Researcher: The target is sulfite reductase from Rhodobacterales: MPRRFTPKVVTANDLLLGDVVWQTADNSWTRNISEAEYLDDEDTANARLSQAESQQSVIVGAYLADAKLGDNGPEPTHFREEFRVSGPSTYANAQQAEASNV

The starting minibinder is: HNSFPSKEEIRRALRKHEAWVRTAYEEYKIAAKEDKEEALEDFEELEKRIENVLRILRRYARELGLEKDYEAFEKEIKNILKAMLEFIESQ

Computed backbone of the complex, before any changes:
Amino acid sequence: MPRRFTPKVVTANDLLLGDVVWQTADNSWTRNISEAEYLDDEDTANARLSQAESQQSVIVGAYLADAKLGDNGPEPTHFREEFRVSGPSTYANAQQAEASNV
Amino acid sequence: HNSFPSKEEIRRALRKHEAWVRTAYEEYKIAAKEDKEEALEDFEELEKRIENVLRILRRYARELGLEKDYEAFEKEIKNILKAMLEFIESQ
Repeated sequence: MPRRFTPKVVTANDLLLGDVVWQTADNSWTRNISEAEYLDDEDTANARLSQAESQQSVIVGAYLADAKLGDNGPEPTHFREEFRVSGPSTYANAQQAEASNV
Repeated sequence: HNSFPSKEEIRRALRKHEAWVRTAYEEYKIAAKEDKEEALEDFEELEKRIENVLRILRRYARELGLEKDYEAFEKEIKNILKAMLEFIESQ
């Protein structure tokens, strides 16, 4: 089957902290995927990605990740994207692991 | 408000991104055991994203006189990616 557009969020890594972030509707970056802008229109999603790619002073490695809309906002649709949300590279998990680090 | 990173901030960022890549390697070990073919496809996409990250960090490092730090970082990232691919292929 040809590839079809599925809903997305823009995600990247923080330039300085290296952890996973998501683009908000306010053009800021959050560490909570539930606060990400849900993008169900391909032209909008591509425009938001292009804007993220212009923000290389704050983030790197931006791309569109599949998402679904849950009760509290966007959620991952595949376990590999779940790794990105819940793995040791996320802010929440890094915060737990880094509790003793100044 | 100063948005350009300092030398120390970029030096720390290199270490942080290396740590993130090492974490991704551990996650890909799990993925490869479950589905080798899918892990190979995801690895190719990860490589593309990491190449973009490398280009941006290299630019900051060059501006700040951190070329030696960047070269050590890049070598380690490439070593991790090589080990990751070898692990996936061995499954």

Modeller: All structures and binding outcomes here are computed predictions, not measurements.

Researcher: The first binder mutant has E9Y and I56V. Glu9 touches target Leu16, and Ile56 touches target Gln56 and Val60. What happens?

Modeller: The modelled interaction gets much weaker. With no reliable bound structure, neither mutation can be singled out.

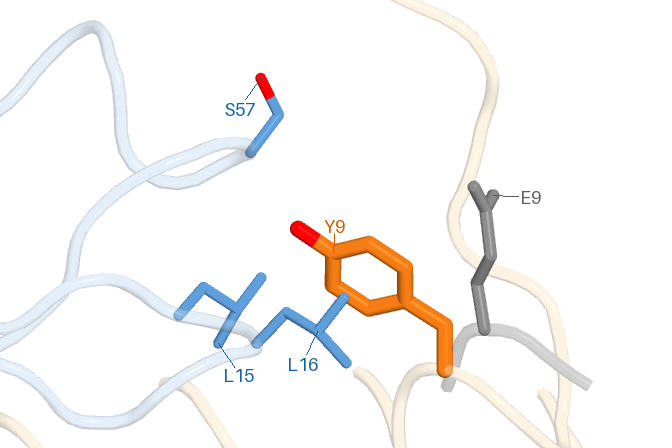
E9Y near target Leu15, Leu16 and Ser57, with the old side chain gray, the new orange and target residues blue. Only one of the repeated predictions is pictured each time, with dashes for its possible hydrogen bonds; the description keeps to bonds found in a majority of the models.

Researcher: What about A13W and R59H? Ala13 rests against target Leu16, while Arg59 grazes target Gln56.

Modeller: This mutant is predicted to bind far worse, and its placement is uncertain. Tryptophan may be too bulky for alanine's space.

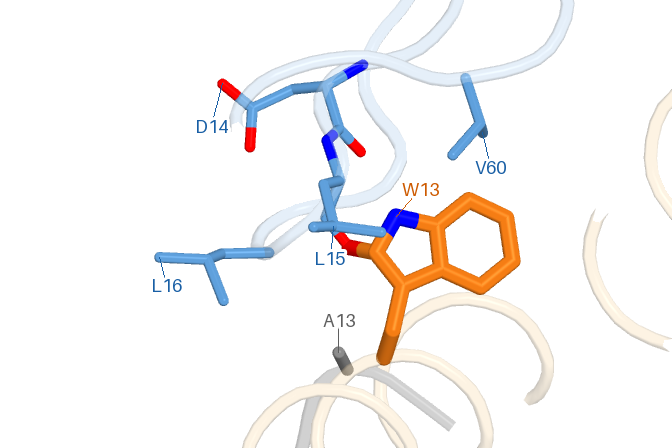
A13W beside target Asp14, Leu15 and Leu16.

Researcher: And E9V with W20L, where the old residues contact target Leu16 and Asn13, respectively?

Modeller: The predicted effect is strongly negative. No dependable complex emerges, so contacts cannot explain it.

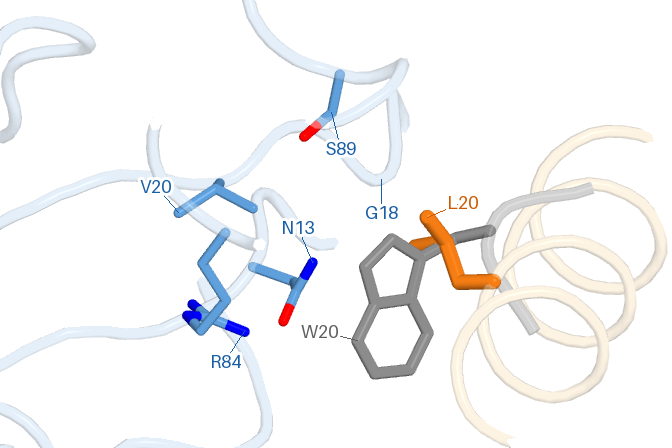
W20L near target Asn13, Gly18 and Val20.

Researcher: Suppose we combine W20Q, R49L and I56V. Trp20 meets target Asn13, Arg49 meets target Tyr63 near target Arg84, and Ile56 meets target Gln56 and Val60.

Modeller: Predicted binding is about unchanged, so the start remains the working design. The new residues touch target Gly18, Tyr63 and Val60, respectively. Removing repulsion between the arginines may offset losses, including binder Glu38's salt bridge to target Arg80.

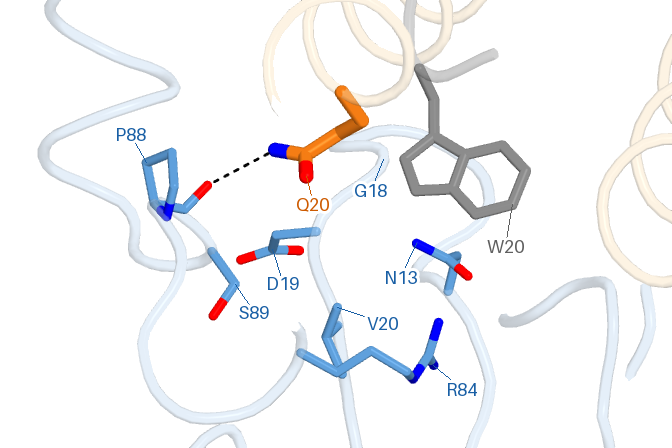
W20Q near target Asn13, Gly18 and Arg84.

Researcher: How do L57K and R59K fare? Leu57 only brushes target Leu15, and Arg59 target Gln56.

Modeller: They are predicted to bind much worse, without a trustworthy pose. Placing a charge beside hydrophobic target Leu15 could be costly.

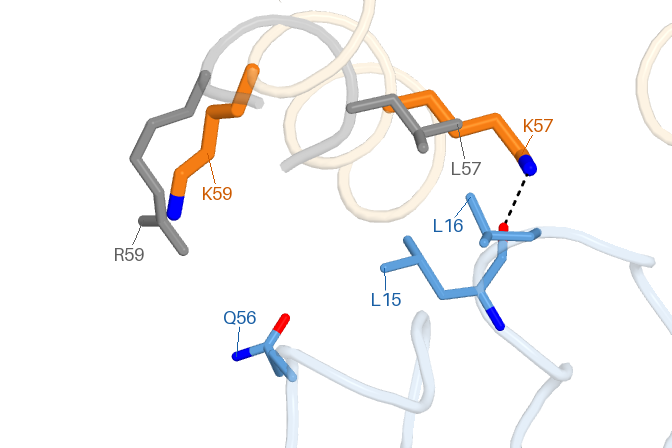
L57K and R59K with target Leu15, Leu16 and Gln56.

Researcher: Next are E9F and E27A, replacing glutamates that lie against target Leu16 and Phe83.

Modeller: The modelled interaction weakens sharply, with no clear placement. Every hydrophobic or aromatic replacement of binder Glu9 has accompanied a loss, suggesting a polar preference, though none came alone.

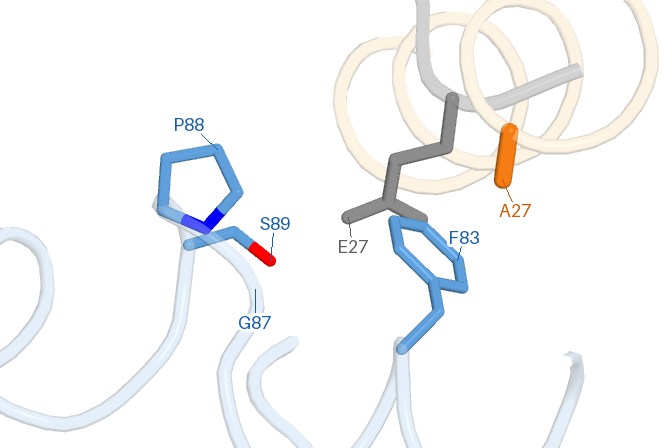
E27A near target Phe83, Gly87 and Pro88.

Researcher: What of T23W and E27Y, on the first helix? Thr23 contacts target Pro88, and Glu27 target Phe83.

Modeller: The predicted effect is positive, and this becomes the working design. The binder shifts, setting its Trp23 against target Phe83 and Gly87, and its Tyr27 against target Phe79, Arg80 and Phe83. Binder Glu26 also reaches target Phe83. Covering this aromatic patch with rings probably outweighs losing binder Glu38's salt bridge.

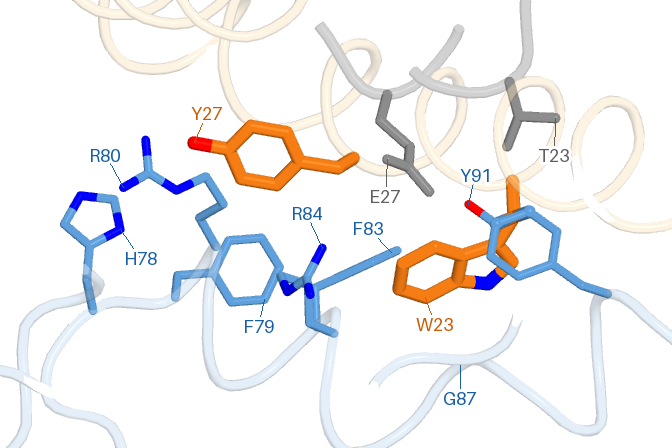
T23W and E27Y with target Phe79, Arg80, Phe83 and Gly87.

Researcher: Now R15S, H17L and A19E. Arg15 and Ala19 lack stable contacts, while His17 hydrogen-bonds to the target backbone at Asp14 and Leu15 and touches target Gly18.

Modeller: Predicted binding is far worse, with no reliable pose. Leucine cannot make those hydrogen bonds, a plausible cause among three changes.

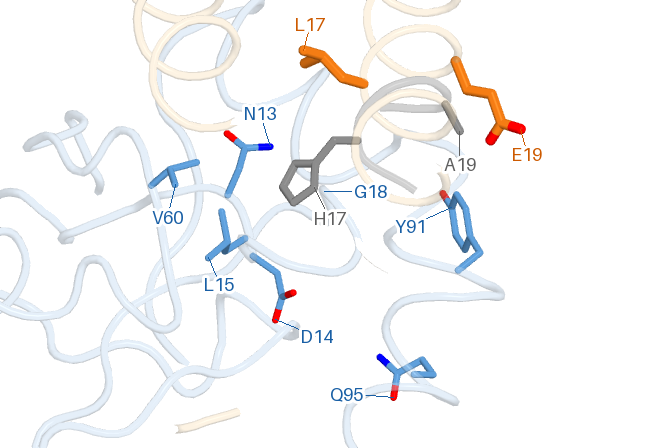
H17L and A19E with target Asp14, Leu15 and Gly18.

Researcher: And H17Y at that same backbone contact, with I56V beside target Gln56 and Val60?

Modeller: The modelled interaction gets much weaker. Binder Val56 keeps both contacts, but binder Tyr17 merely grazes target Asn13. Histidine's lost hydrogen bonds likely matter more than a new one from binder Trp23 to target Phe83's backbone.

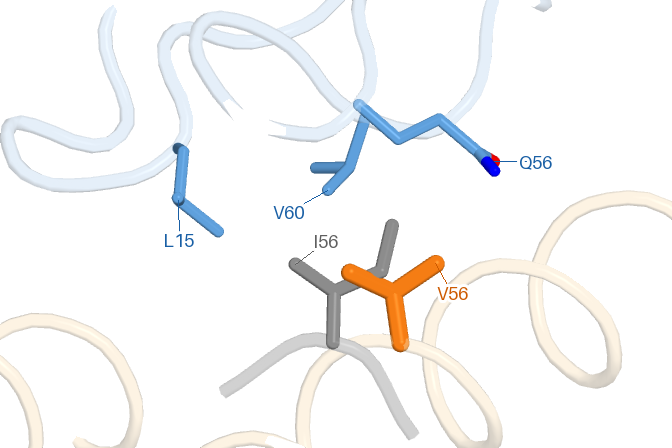
I56V near target Leu15, Gln56 and Val60.

Researcher: What do A13K and E26N do? Ala13 sits against target Leu16, and Glu26 against target Phe83.

Modeller: Their predicted effect is strongly negative, leaving the pose unresolved. Lysine, like tryptophan, may crowd binder position 13.

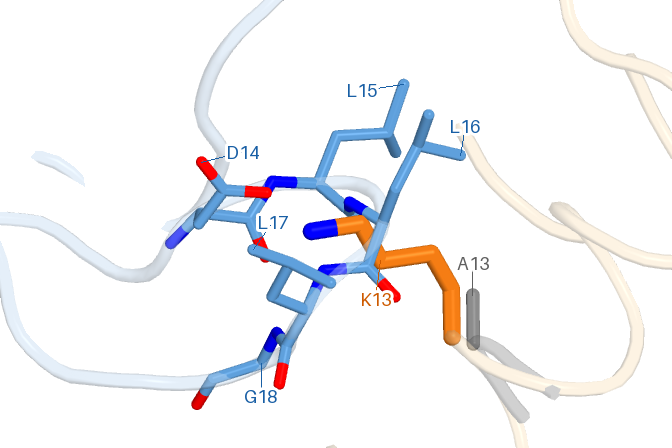
A13K, laid onto the earlier design's pose, near target Leu15, Leu16 and Leu17.

Researcher: Consider V53M with I56V, on the second helix. Both old residues touch target Val60, and Ile56 also meets target Gln56.

Modeller: This mutant is predicted to bind better, and both mutations are kept. Those contacts persist, and binder Leu57 now settles against target Leu15. A longer, flexible methionine beside a smaller valine may fit this hydrophobic surface more closely.

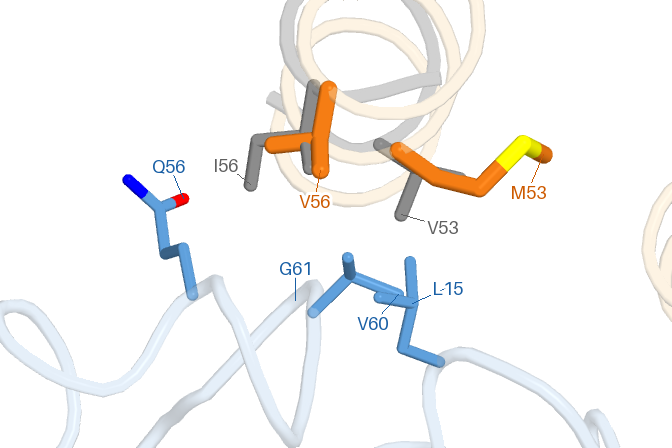
V53M and I56V with target Leu15, Gln56 and Val60.

Researcher: What about K16N, W20A and E67D? Lys16 touches target Leu17, Trp20 touches target Asn13 and Val20, and Glu67 has no lasting contact.

Modeller: The modelled interaction gets stronger, so all three join the working design. Binder Asn16 still touches target Leu17 and hydrogen-bonds to target Leu16's backbone, while binder Ala20 just skims target Gly18. Binder Trp23 gains a hydrogen bond to target Phe83's backbone, binder Ile30 moves from target Phe79 to Phe83, and binder Leu57 loosens from target Leu15. The added hydrogen bonds may explain the gain, but no mutation is isolated.

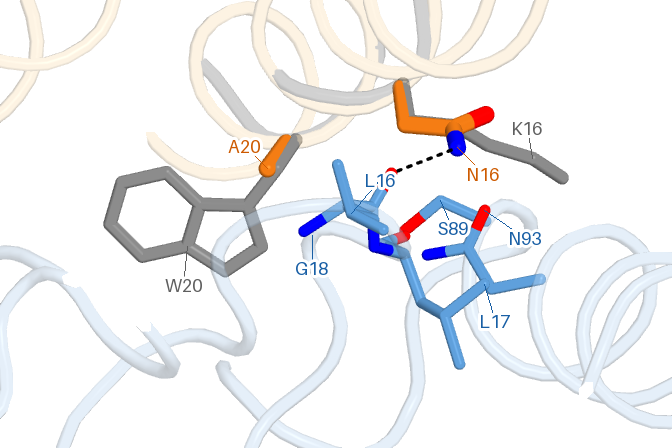
K16N and W20A near target Leu16, Leu17 and Gly18, with the old binder laid onto the new pose.

Researcher: And H17L with I30F? His17 holds the target backbone at Asp14 and Leu15, and Ile30 contacts target Phe83.

Modeller: Binding is predicted to be much worse. Binder Leu17 makes no stable contact, binder Phe30 meets target Phe79, and binder Asn52 loses its hydrogen bond to target Gly61. Extra packing by binder Met53 and Leu57 apparently cannot replace the missing bonds.

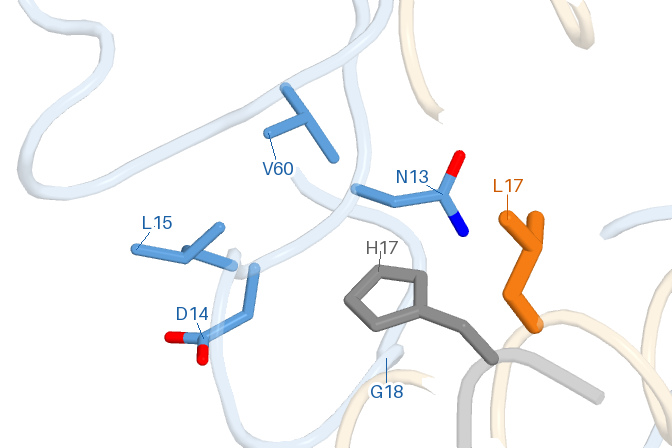
H17L near target Asp14, Leu15 and Gly18.

Researcher: How about N2P and E9Q? Asn2, in a loop, brushes target Ser57 and Val58, and Glu9 touches target Leu16.

Modeller: The predicted effect is roughly neutral, and neither is kept. Binder Pro2 loses those light contacts, while binder Gln9 still meets target Leu16, probably because glutamine resembles glutamate in shape and polarity.

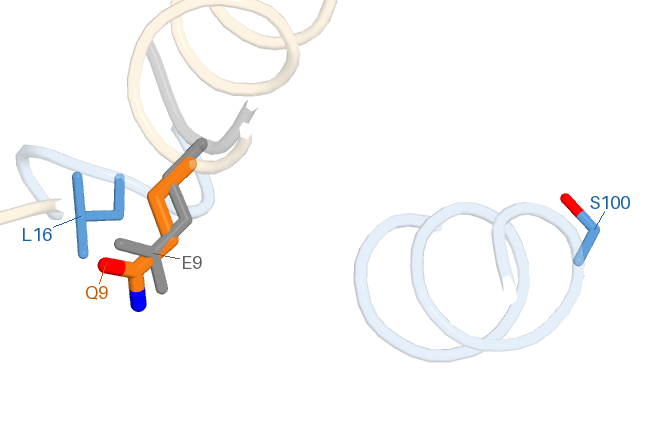
E9Q with target Leu16 and Ser100.

Researcher: Take R49Y and L57M. Arg49 lies against target Gly61 and Tyr63, and Leu57 scarcely reaches target Leu15.

Modeller: The modelled interaction becomes far weaker. Binder Tyr49 contacts target Asn13, Val60 and Gly61, and binder Met57 contacts target Leu15. However, the binder loses Asp42's salt bridge to target Arg80, plus Trp23's hydrogen bond and Ile30's packing with target Phe83. The local gains may come at the expense of the grip on the target helix.

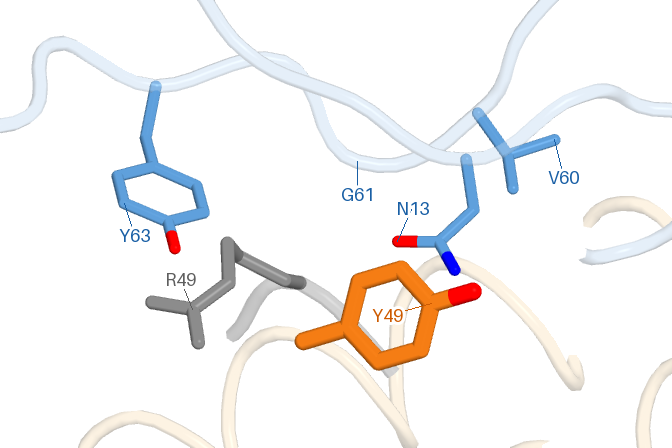
R49Y among target Asn13, Val60, Gly61 and Tyr63.

Researcher: What happens with E9Q, Y25F and S90A? Of the old residues, only Glu9 has a consistent contact, with target Leu16.

Modeller: Predicted binding holds about level, and the working design stays. Binder Gln9 keeps that contact and the others gain none, again suggesting that the charge at position 9 is dispensable.

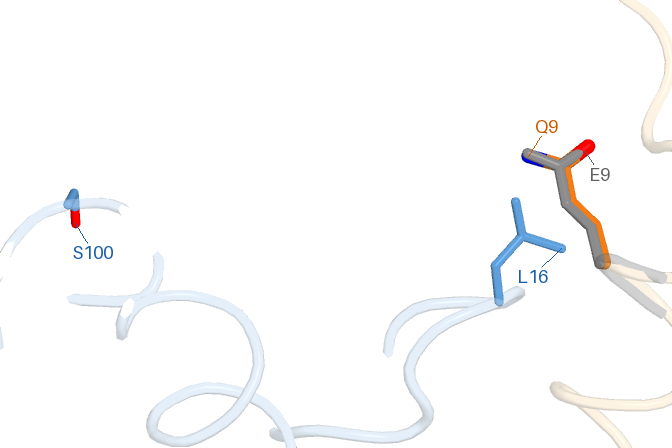
E9Q beside target Leu16 and Ser100.

Researcher: And W23T with Y27E? Trp23 spans target Phe83, Arg84, Ser86, Gly87 and Pro88, and Tyr27 covers target Phe79, Arg80 and Phe83.

Modeller: This reversal is predicted to bind far worse. Binder Thr23 has no stable contact, binder Glu27 retains only target Phe83, and binder Glu26 loses it. That supports the aromatic pair's importance without separating their contributions.

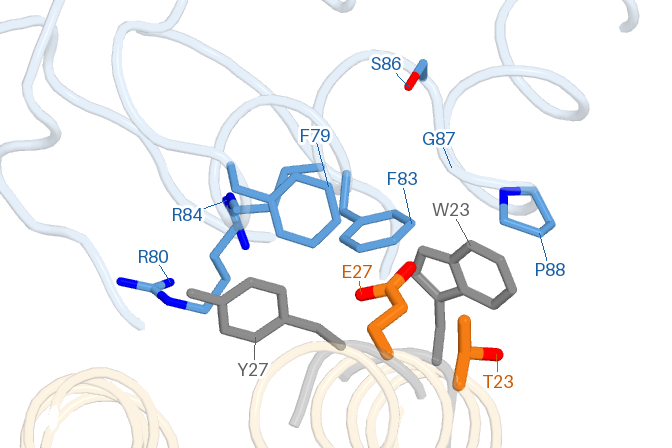
W23T and Y27E with target Phe79, Arg80, Phe83 and Pro88.

Researcher: What about A13Y and E38H? Ala13 adjoins target Leu16, and Glu38 grazes target His78.

Modeller: The predicted effect is strongly negative, with no credible pose. Crowding at binder position 13 would again fit.

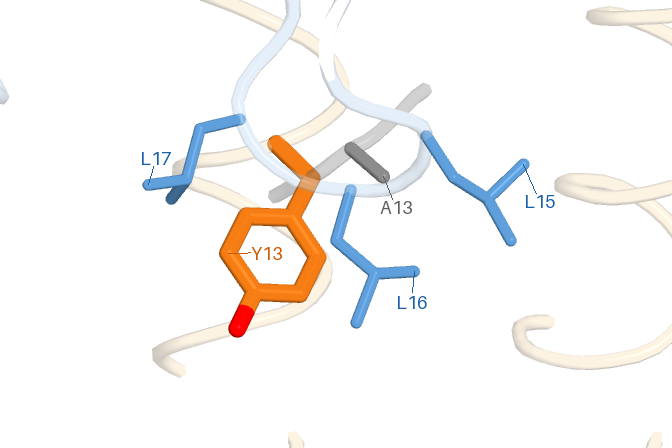
A13Y beside target Leu15, Leu16 and Leu17.

Researcher: Which design is best overall?

Modeller: The working design carrying K16N, W20A, T23W, E27Y, V53M, I56V and E67D. It has a confidently modelled interface and is predicted to bind far better than the start: HNSFPSKEEIRRALRNHEAAVRWAYEYYKIAAKEDKEEALEDFEELEKRIENMLRVLRRYARELGLDKDYEAFEKEIKNILKAMLEFIESQ

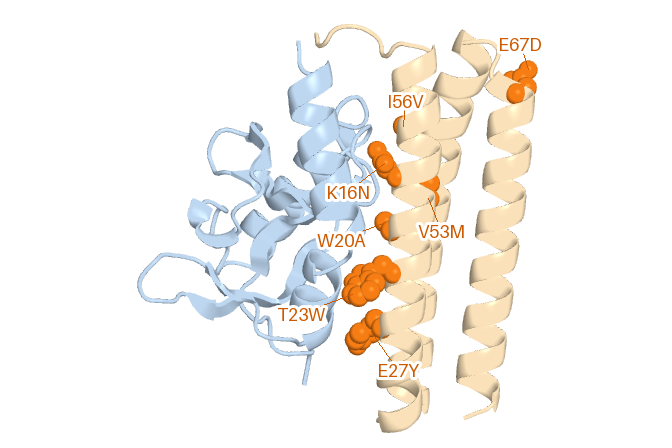
The whole final complex, with the target pale blue, the binder pale orange and side chains that differ from the start as orange spheres.

Researcher: What does this target want from a binder?

Modeller: The predictions favor aromatic side chains at binder positions 23 and 27, covering the target helix around Phe83, with an acidic Asp42 paired to target Arg80. They also favor binder Asn16 and His17 hydrogen-bonding to the target backbone from Asp14 to Leu16, and hydrophobic binder Met53 and Val56 against target Val60.

On the binder, they favor keeping position 13 small and position 9 polar, while position 20 needs no large ring. They argue against replacing His17, putting lysine at 57, or pairing Tyr49 with Met57. Because mutations always came in groups, each single-position preference remains an inference.